# Side-chain substitutions in a nanobody against a zinc-finger protein

The target was a transcription factor zinc-finger domain-containing protein, possibly represented here by a single domain. Its binding site combined helical surface with loops, offering nonpolar side chains, charged groups and exposed backbone.

Target sequence: MCPVCGYDLDFEPWSGKRASHDNCPSCGIEFGYHDVPAASGAKGSREEIYLKWREKWVSDGMKWSISEWSRPSNWDPMEQLKQIKRGLR

Starting nanobody: QVQLVESGGGLVQPGGSLRLSCAASGFKFDLYMINWYRQVPGQGLEWVTSIIVDGFPFYADSVKGRFTVSRDNPKSTVSLQMNSLKPEDTGVYYCMAIQSGGTGEKHWGQGTQVTVSS

Here is the predicted structure of the unmutated complex.
Amino acid sequence: MCPVCGYDLDFEPWSGKRASHDNCPSCGIEFGYHDVPAASGAKGSREEIYLKWREKWVSDGMKWSISEWSRPSNWDPMEQLKQIKRGLR
Amino acid sequence: QVQLVESGGGLVQPGGSLRLSCAASGFKFDLYMINWYRQVPGQGLEWVTSIIVDGFPFYADSVKGRFTVSRDNPKSTVSLQMNSLKPEDTGVYYCMAIQSGGTGEKHWGQGTQVTVSS
Repeated sequence: MCPVCGYDLDFEPWSGKRASHDNCPSCGIEFGYHDVPAASGAKGSREEIYLKWREKWVSDGMKWSISEWSRPSNWDPMEQLKQIKRGLR
Repeated sequence: QVQLVESGGGLVQPGGSLRLSCAASGFKFDLYMINWYRQVPGQGLEWVTSIIVDGFPFYADSVKGRFTVSRDNPKSTVSLQMNSLKPEDTGVYYCMAIQSGGTGEKHWGQGTQVTVSS
């Protein structure tokens, strides 16, 4: 599951210290880059980076970020956010 | 003819409260999430809060615990209750509507001035 937007990923974002170097197709974050301050210039812990990425993705309308033609026809950002909303309470 | 109209701004002392309203017309309100942004003098536009279609809120760190956003879909309105106001909350507050998962077209209100000063 994407820690930012709750999308059901078919890969693990991180395996221990090793990043997947893949993007979440829903919110666009690249694991091993955007969540690594030394690489991207982002500030804070990984959790803080995910929070700010989520805020931007939500405020921009929860758009599908990677290639519109690759978006599943049944994609529903409201359903995937349920996992994240439970954690944010 | 999409319209968003903010209201409820004004002058208030530090520690005071204001309640902003965003009234929408010309679109299916229950399909849209609402954002609040503020333009602080000498700074760019700052995201304040979002409320998604089911009413779940998101807040910027600078306003958490002080601001509460709510929506009333039957009345096509969003309210922003602002408590414990600080001088740094001064700015023009805009509501913006965007359809969740859609094309990303943004609909902006005209803004309402909030001034927090002695």

All structures and changes in binding were computed, and none was measured. Residues are numbered sequentially along each chain, without an antibody numbering scheme. Each variant was built from and compared with the best design so far, called the reference.

## M to L at position 33 and I to L at position 52

The predicted affinity conferred by these two substitutions exceeded that of the starting design. In CDR1, M33 had packed against target V58 and G61, whereas L33 kept only G61. In CDR2, L52 retained isoleucine's contact with target M78 and also reached M62. Leucine's different branching may have suited these methionines, although the pairing left individual contributions unresolved. This variant became the reference.

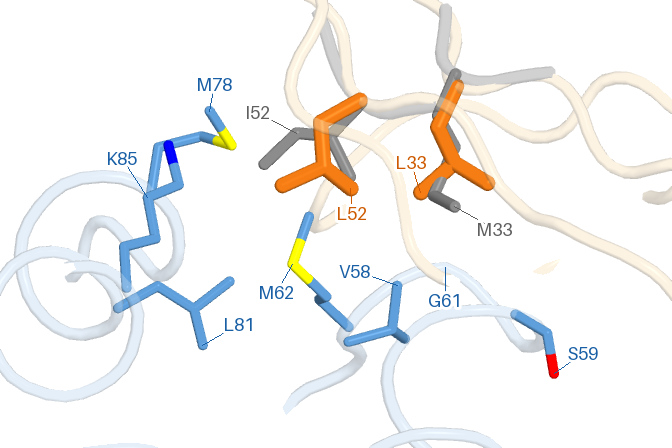
M33L and I52L near target V58, G61, M62 and M78, with old side chains gray, new ones orange and target residues blue. In every panel, a dashed line is a polar contact in that particular model; some don't hold up in repeat predictions, and the text doesn't count them.

## Q to H at position 99

Histidine at position 99 seemed to leave predicted affinity about where it was. Both side chains at this CDR3 position only grazed target G61, so the reference stood.

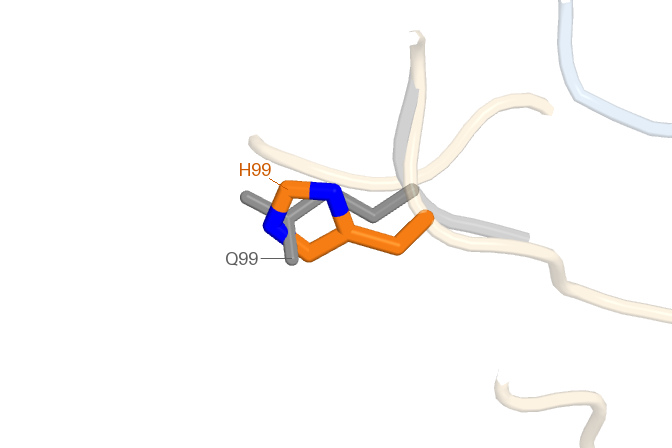
Q99H, with no target residue close enough to draw.

## S to P at position 100

Given proline at position 100, the variant was expected to surpass the reference in binding. Serine had only brushed the target, but the nonpolar ring packed against target M62 and M78 and may have stiffened CDR3. Binder L33 shifted from target G61 to V58 and M62, and binder D61 formed a salt bridge with target K52, while binder D54 lost target M78. Proline was carried forward.

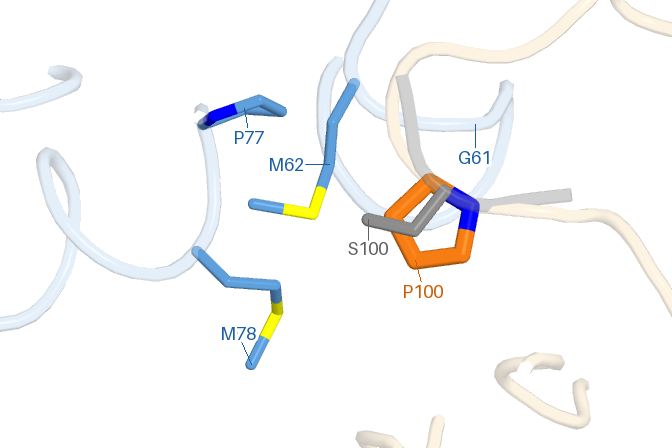
S100P beside target G61, M62, P77 and M78.

## S to R at position 50 and L to V at position 52

Introduced together, these CDR2 substitutions severely impaired predicted binding, and no reliable complex could be modelled. S50 had lain lightly against target V58 and S59, and L52 had packed on target M78. Arginine may have been too large, or valine too short. Neither was kept.

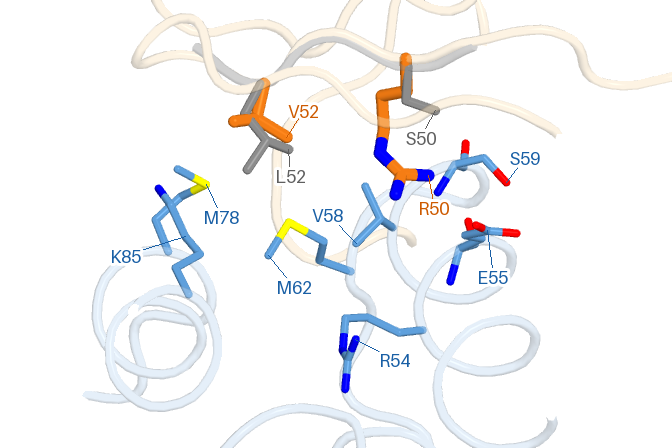
S50R and L52V laid onto the reference pose, near target V58, S59 and M78.

## S to T at position 50

Threonine at position 50 was predicted to be roughly neutral. Like serine, it made only marginal contact with target V58 and S59, although binder L33 lost target M62. The extra methyl group appeared tolerable, but serine remained.

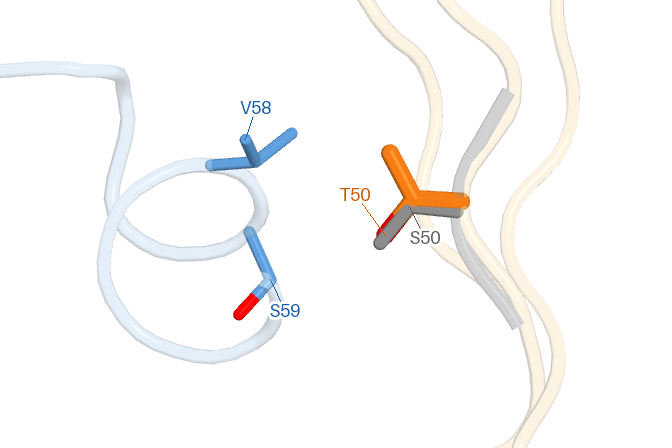
S50T beside target V58 and S59.

## L to F at position 33

The predicted affinity conferred by phenylalanine at position 33 trailed far behind that of the reference. The ring exchanged target V58 for G61 and M78 while keeping M62. Binder N35 lost its hydrogen bond to the backbone of target S59, and binder P100 lost target M62. The bulkier residue probably disturbed its neighbors, and leucine stayed.

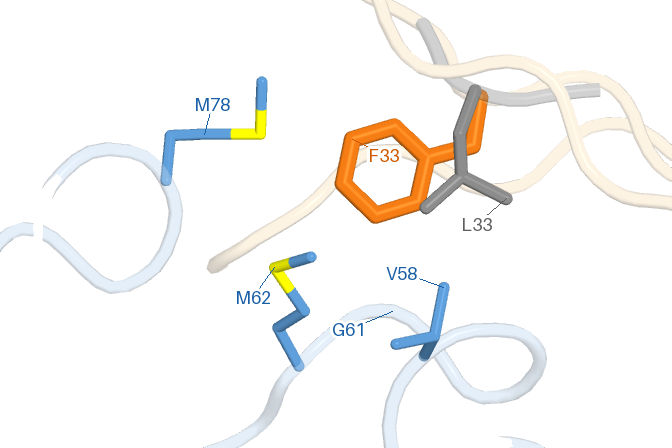
L33F among target V58, G61, M62 and M78.

## L to M at position 33

Restoring methionine at position 33 appeared to lower predicted affinity. It packed against target V58 but missed M62, and binder P100 lost target M78. This single substitution supported retaining leucine, whose compact, branched shape seemed to fit better than a flexible chain.

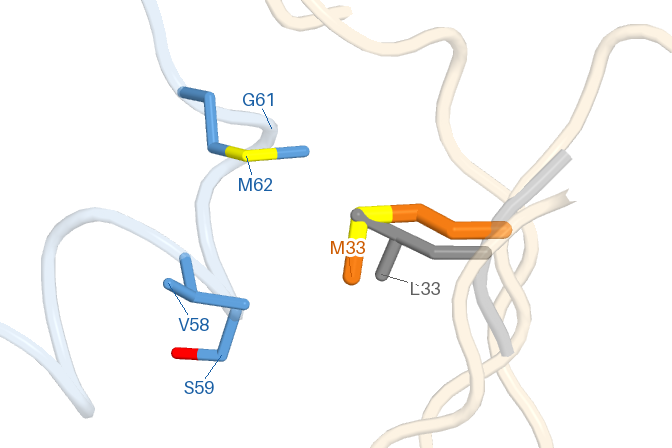
L33M near target V58, S59, G61 and M62.

## V to L at position 53

With leucine at position 53, the variant was expected to bind about as well as the reference. Both aliphatic residues packed against target M78 from CDR2, and the added length found no new partner. Valine stayed.

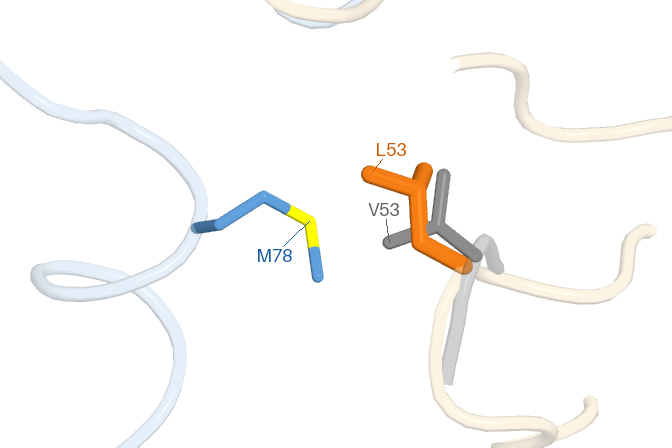
V53L beside target M78.

## F to Y at position 56

Tyrosine at position 56 had little effect on predicted binding. The CDR2 phenylalanine had packed against target K85 and L88, and tyrosine kept only K85. The L88 contact thus seemed dispensable, and the reference was unchanged.

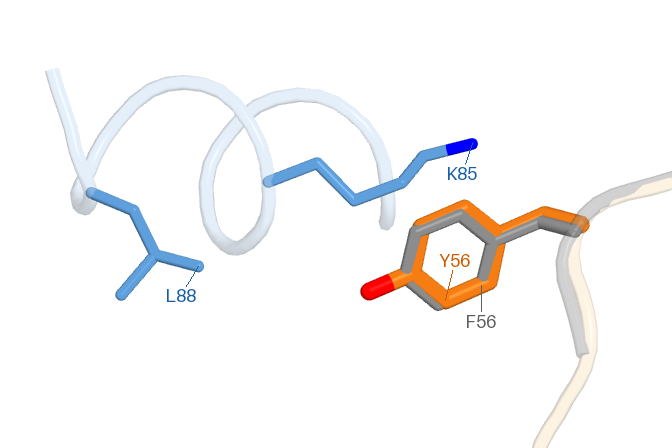
F56Y near target K85 and L88.

## L to P at position 52 and D to M at position 54

This pair was predicted to be strongly unfavorable and was discarded. P52 still touched target M78, but M54 replaced a salt bridge to target K85 with packing against K82. Binder F58 gained target L81, while binder L33 and P100 lost target M62 and binder V53 lost target M78. Proline may have distorted CDR2, though the lost charge could also have mattered.

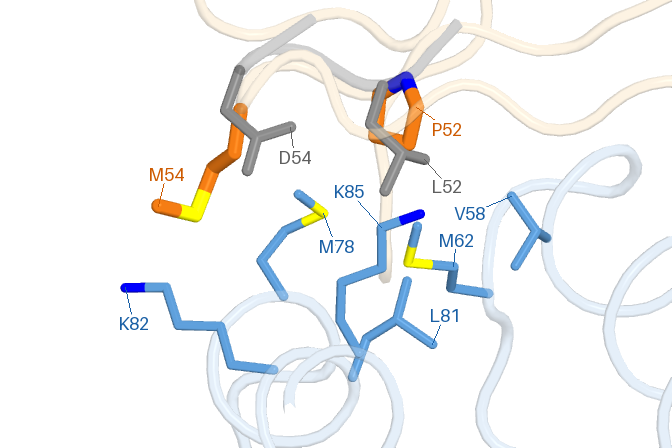
L52P and D54M near target M78, K82 and K85.

## G to Y at position 101

The predicted affinity conferred by tyrosine at position 101 fell far below that of the reference. It preserved glycine's backbone hydrogen bond with target G61, packed against target W75 and P77, and hydrogen-bonded to target D76. However, binder L33 lost target V58 and M62, and binder P100 lost target M78. The new contacts apparently came at the expense of more valuable central packing, so glycine remained.

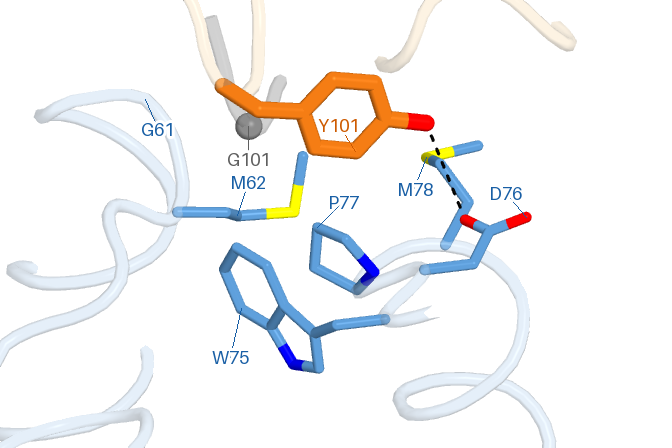
G101Y near target G61, W75, D76 and P77.

## L to S at position 33 and F to W at position 58

These substitutions seemed to leave predicted affinity far lower, with no dependable pose. L33 had covered target V58 and M62, and F58, in CDR2, had rested on target R54 and V58. Serine removed nonpolar surface while tryptophan added bulk, and either could have been responsible. Both were dropped.

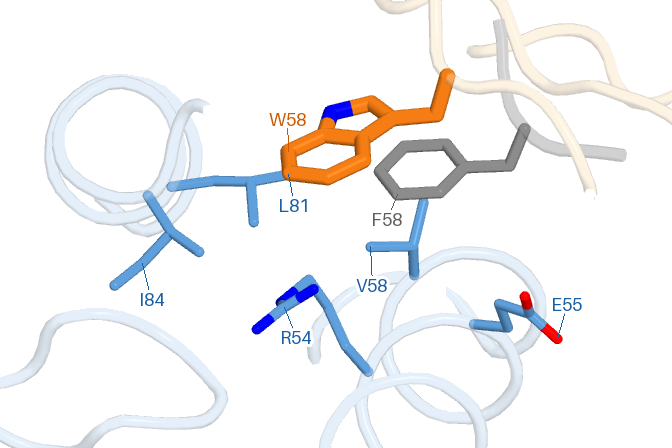
F58W near target R54, E55, V58 and L81.

## L to A at position 52 and P to Y at position 100

Given these substitutions, the variant was expected to fall short of the reference. A52 still touched target M78. Y100 kept proline's contacts, added target P77, and hydrogen-bonded to target D76 and the M78 backbone, while binder V53 lost target M78. The contacts alone did not explain the decline, and neither substitution was kept.

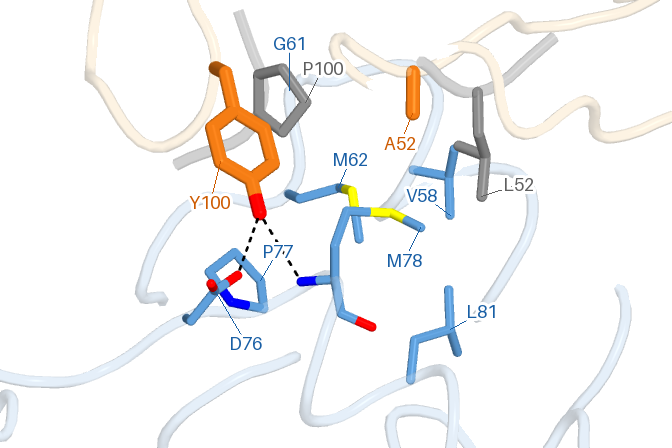
L52A and P100Y near target M62, D76, P77 and M78.

## F to Y at position 58

Introduced into this binder, tyrosine at position 58 improved predicted binding. It kept the packing against target R54 and V58 and extended it to L51 and E55, while binder L52 gained target V58. An aromatic ring with a polar tip plausibly suited this partly charged helix, although no new hydrogen bond appeared. This variant became the reference.

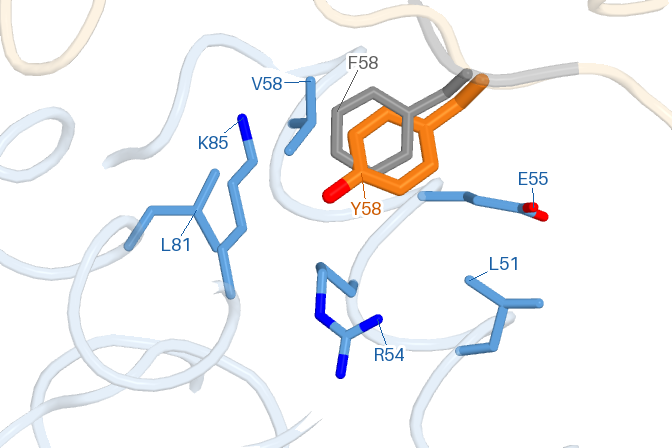
F58Y against target L51, R54, E55 and V58.

## L to Q at position 33 and F to H at position 56

This combination was predicted to be highly unfavorable and was set aside. Q33 traded packing against target V58 and M62 for a hydrogen bond to the V58 backbone. H56 touched target K85, whereas F56 by then had no stable partner. Binder N35, L52 and Y58 each lost some packing, and target E55 gained a salt bridge with binder K64 but lay near the like charge of binder D61. A polar residue at 33 was a plausible cause, though it was not isolated.

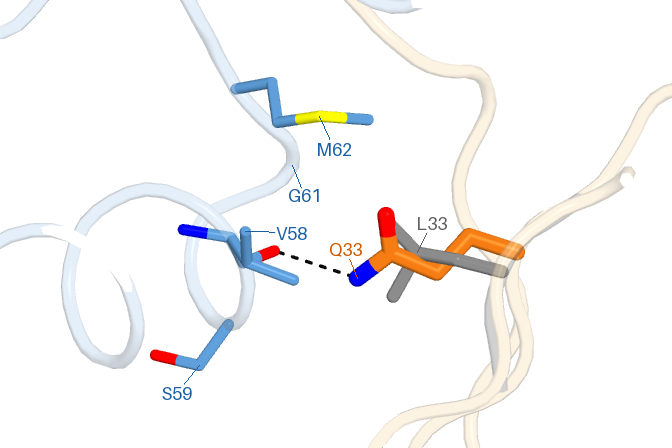
L33Q near target V58, S59, G61 and M62.

## K to R at position 106

The predicted affinity conferred by arginine at position 106 roughly equaled that of the reference. It formed a salt bridge from CDR3 to target D60, where lysine had no lasting contact. Exposed ion pairs often gain little in water, which may explain the result. Lysine stayed.

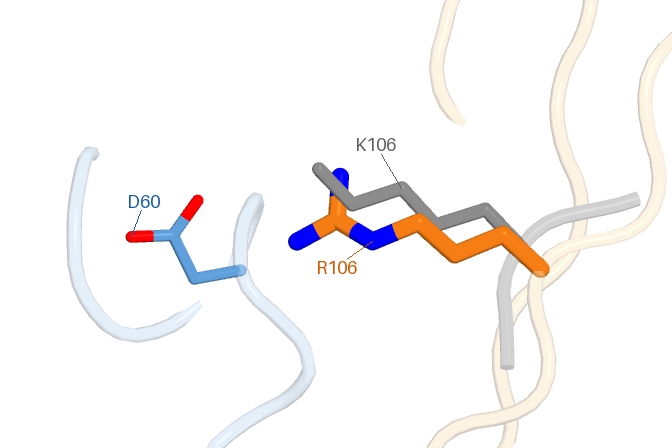
K106R beside target D60.

## Y to P at position 59

Proline at position 59 appeared to leave predicted affinity much lower. The CDR2 tyrosine had only skimmed target E55, and proline made no stable contact. Binder I98 and K106 gained target D60, but binder L33 lost target V58 and M62, and binder L52 lost target V58. Proline, which lacks a backbone NH, may have disrupted the strand supporting the interface. Tyrosine was retained.

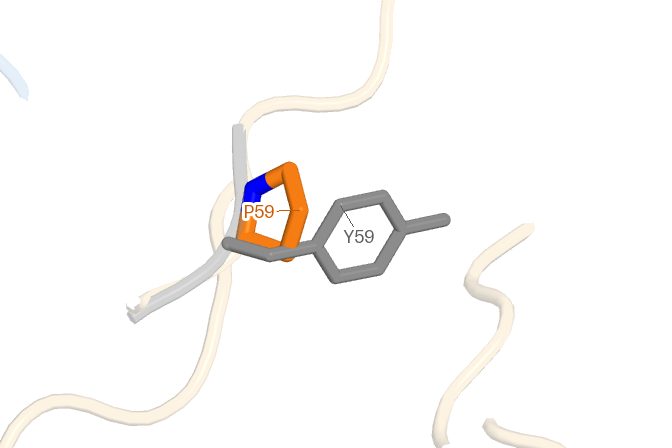
Y59P, with the reference laid onto the new pose and no target residue close enough to draw.

## F to Y at position 56 and E to V at position 105

With both substitutions, the variant was expected to roughly match the reference. Unlike F56, Y56 packed against target R86 and hydrogen-bonded to the target G87 backbone. Neither residue at position 105, in CDR3, engaged the target steadily. These peripheral changes were not adopted.

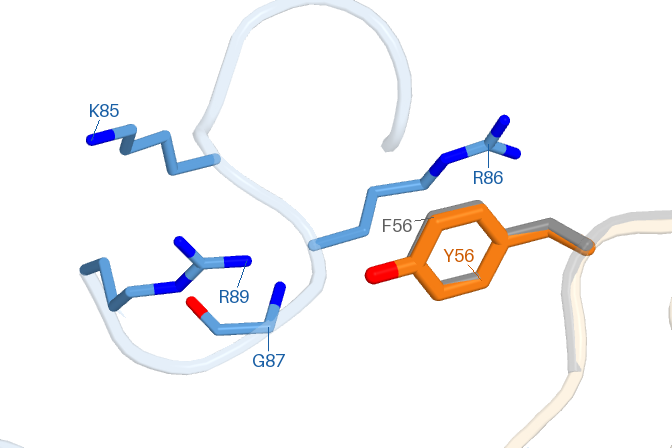
F56Y near target K85, R86, G87 and R89.

## The final design and what the predictions favor

The best design carried L33, L52, Y58 and P100. It had a confidently modelled interface and was predicted to bind far better than the starting nanobody.

Final sequence: QVQLVESGGGLVQPGGSLRLSCAASGFKFDLYLINWYRQVPGQGLEWVTSILVDGFPYYADSVKGRFTVSRDNPKSTVSLQMNSLKPEDTGVYYCMAIQPGGTGEKHWGQGTQVTVSS

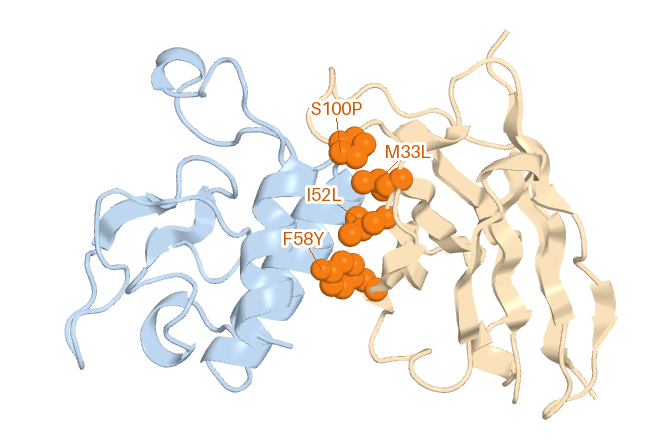
The final complex, with the target pale blue, the binder pale orange and side chains differing from the start as orange spheres.

The predictions favored close nonpolar packing over target V58, M62 and M78. This came from leucines at binder positions 33 and 52, valine or leucine at 53, and proline at 100, with tyrosine at 58 lying along the target helix from L51 to V58. Around this core, binder N35 and G101 hydrogen-bonded to the target backbone, W47 and I98 added packing, and D61 paired with target K52.

The predictions argued against replacing leucine at binder position 33, a bulky residue at 101, and proline at 59. Polar residues at 33, arginine at 50, tryptophan at 58 and smaller residues at 52 fared poorly, but only in pairs. Additional peripheral contacts brought little, and those that displaced the central packing were predicted to weaken binding.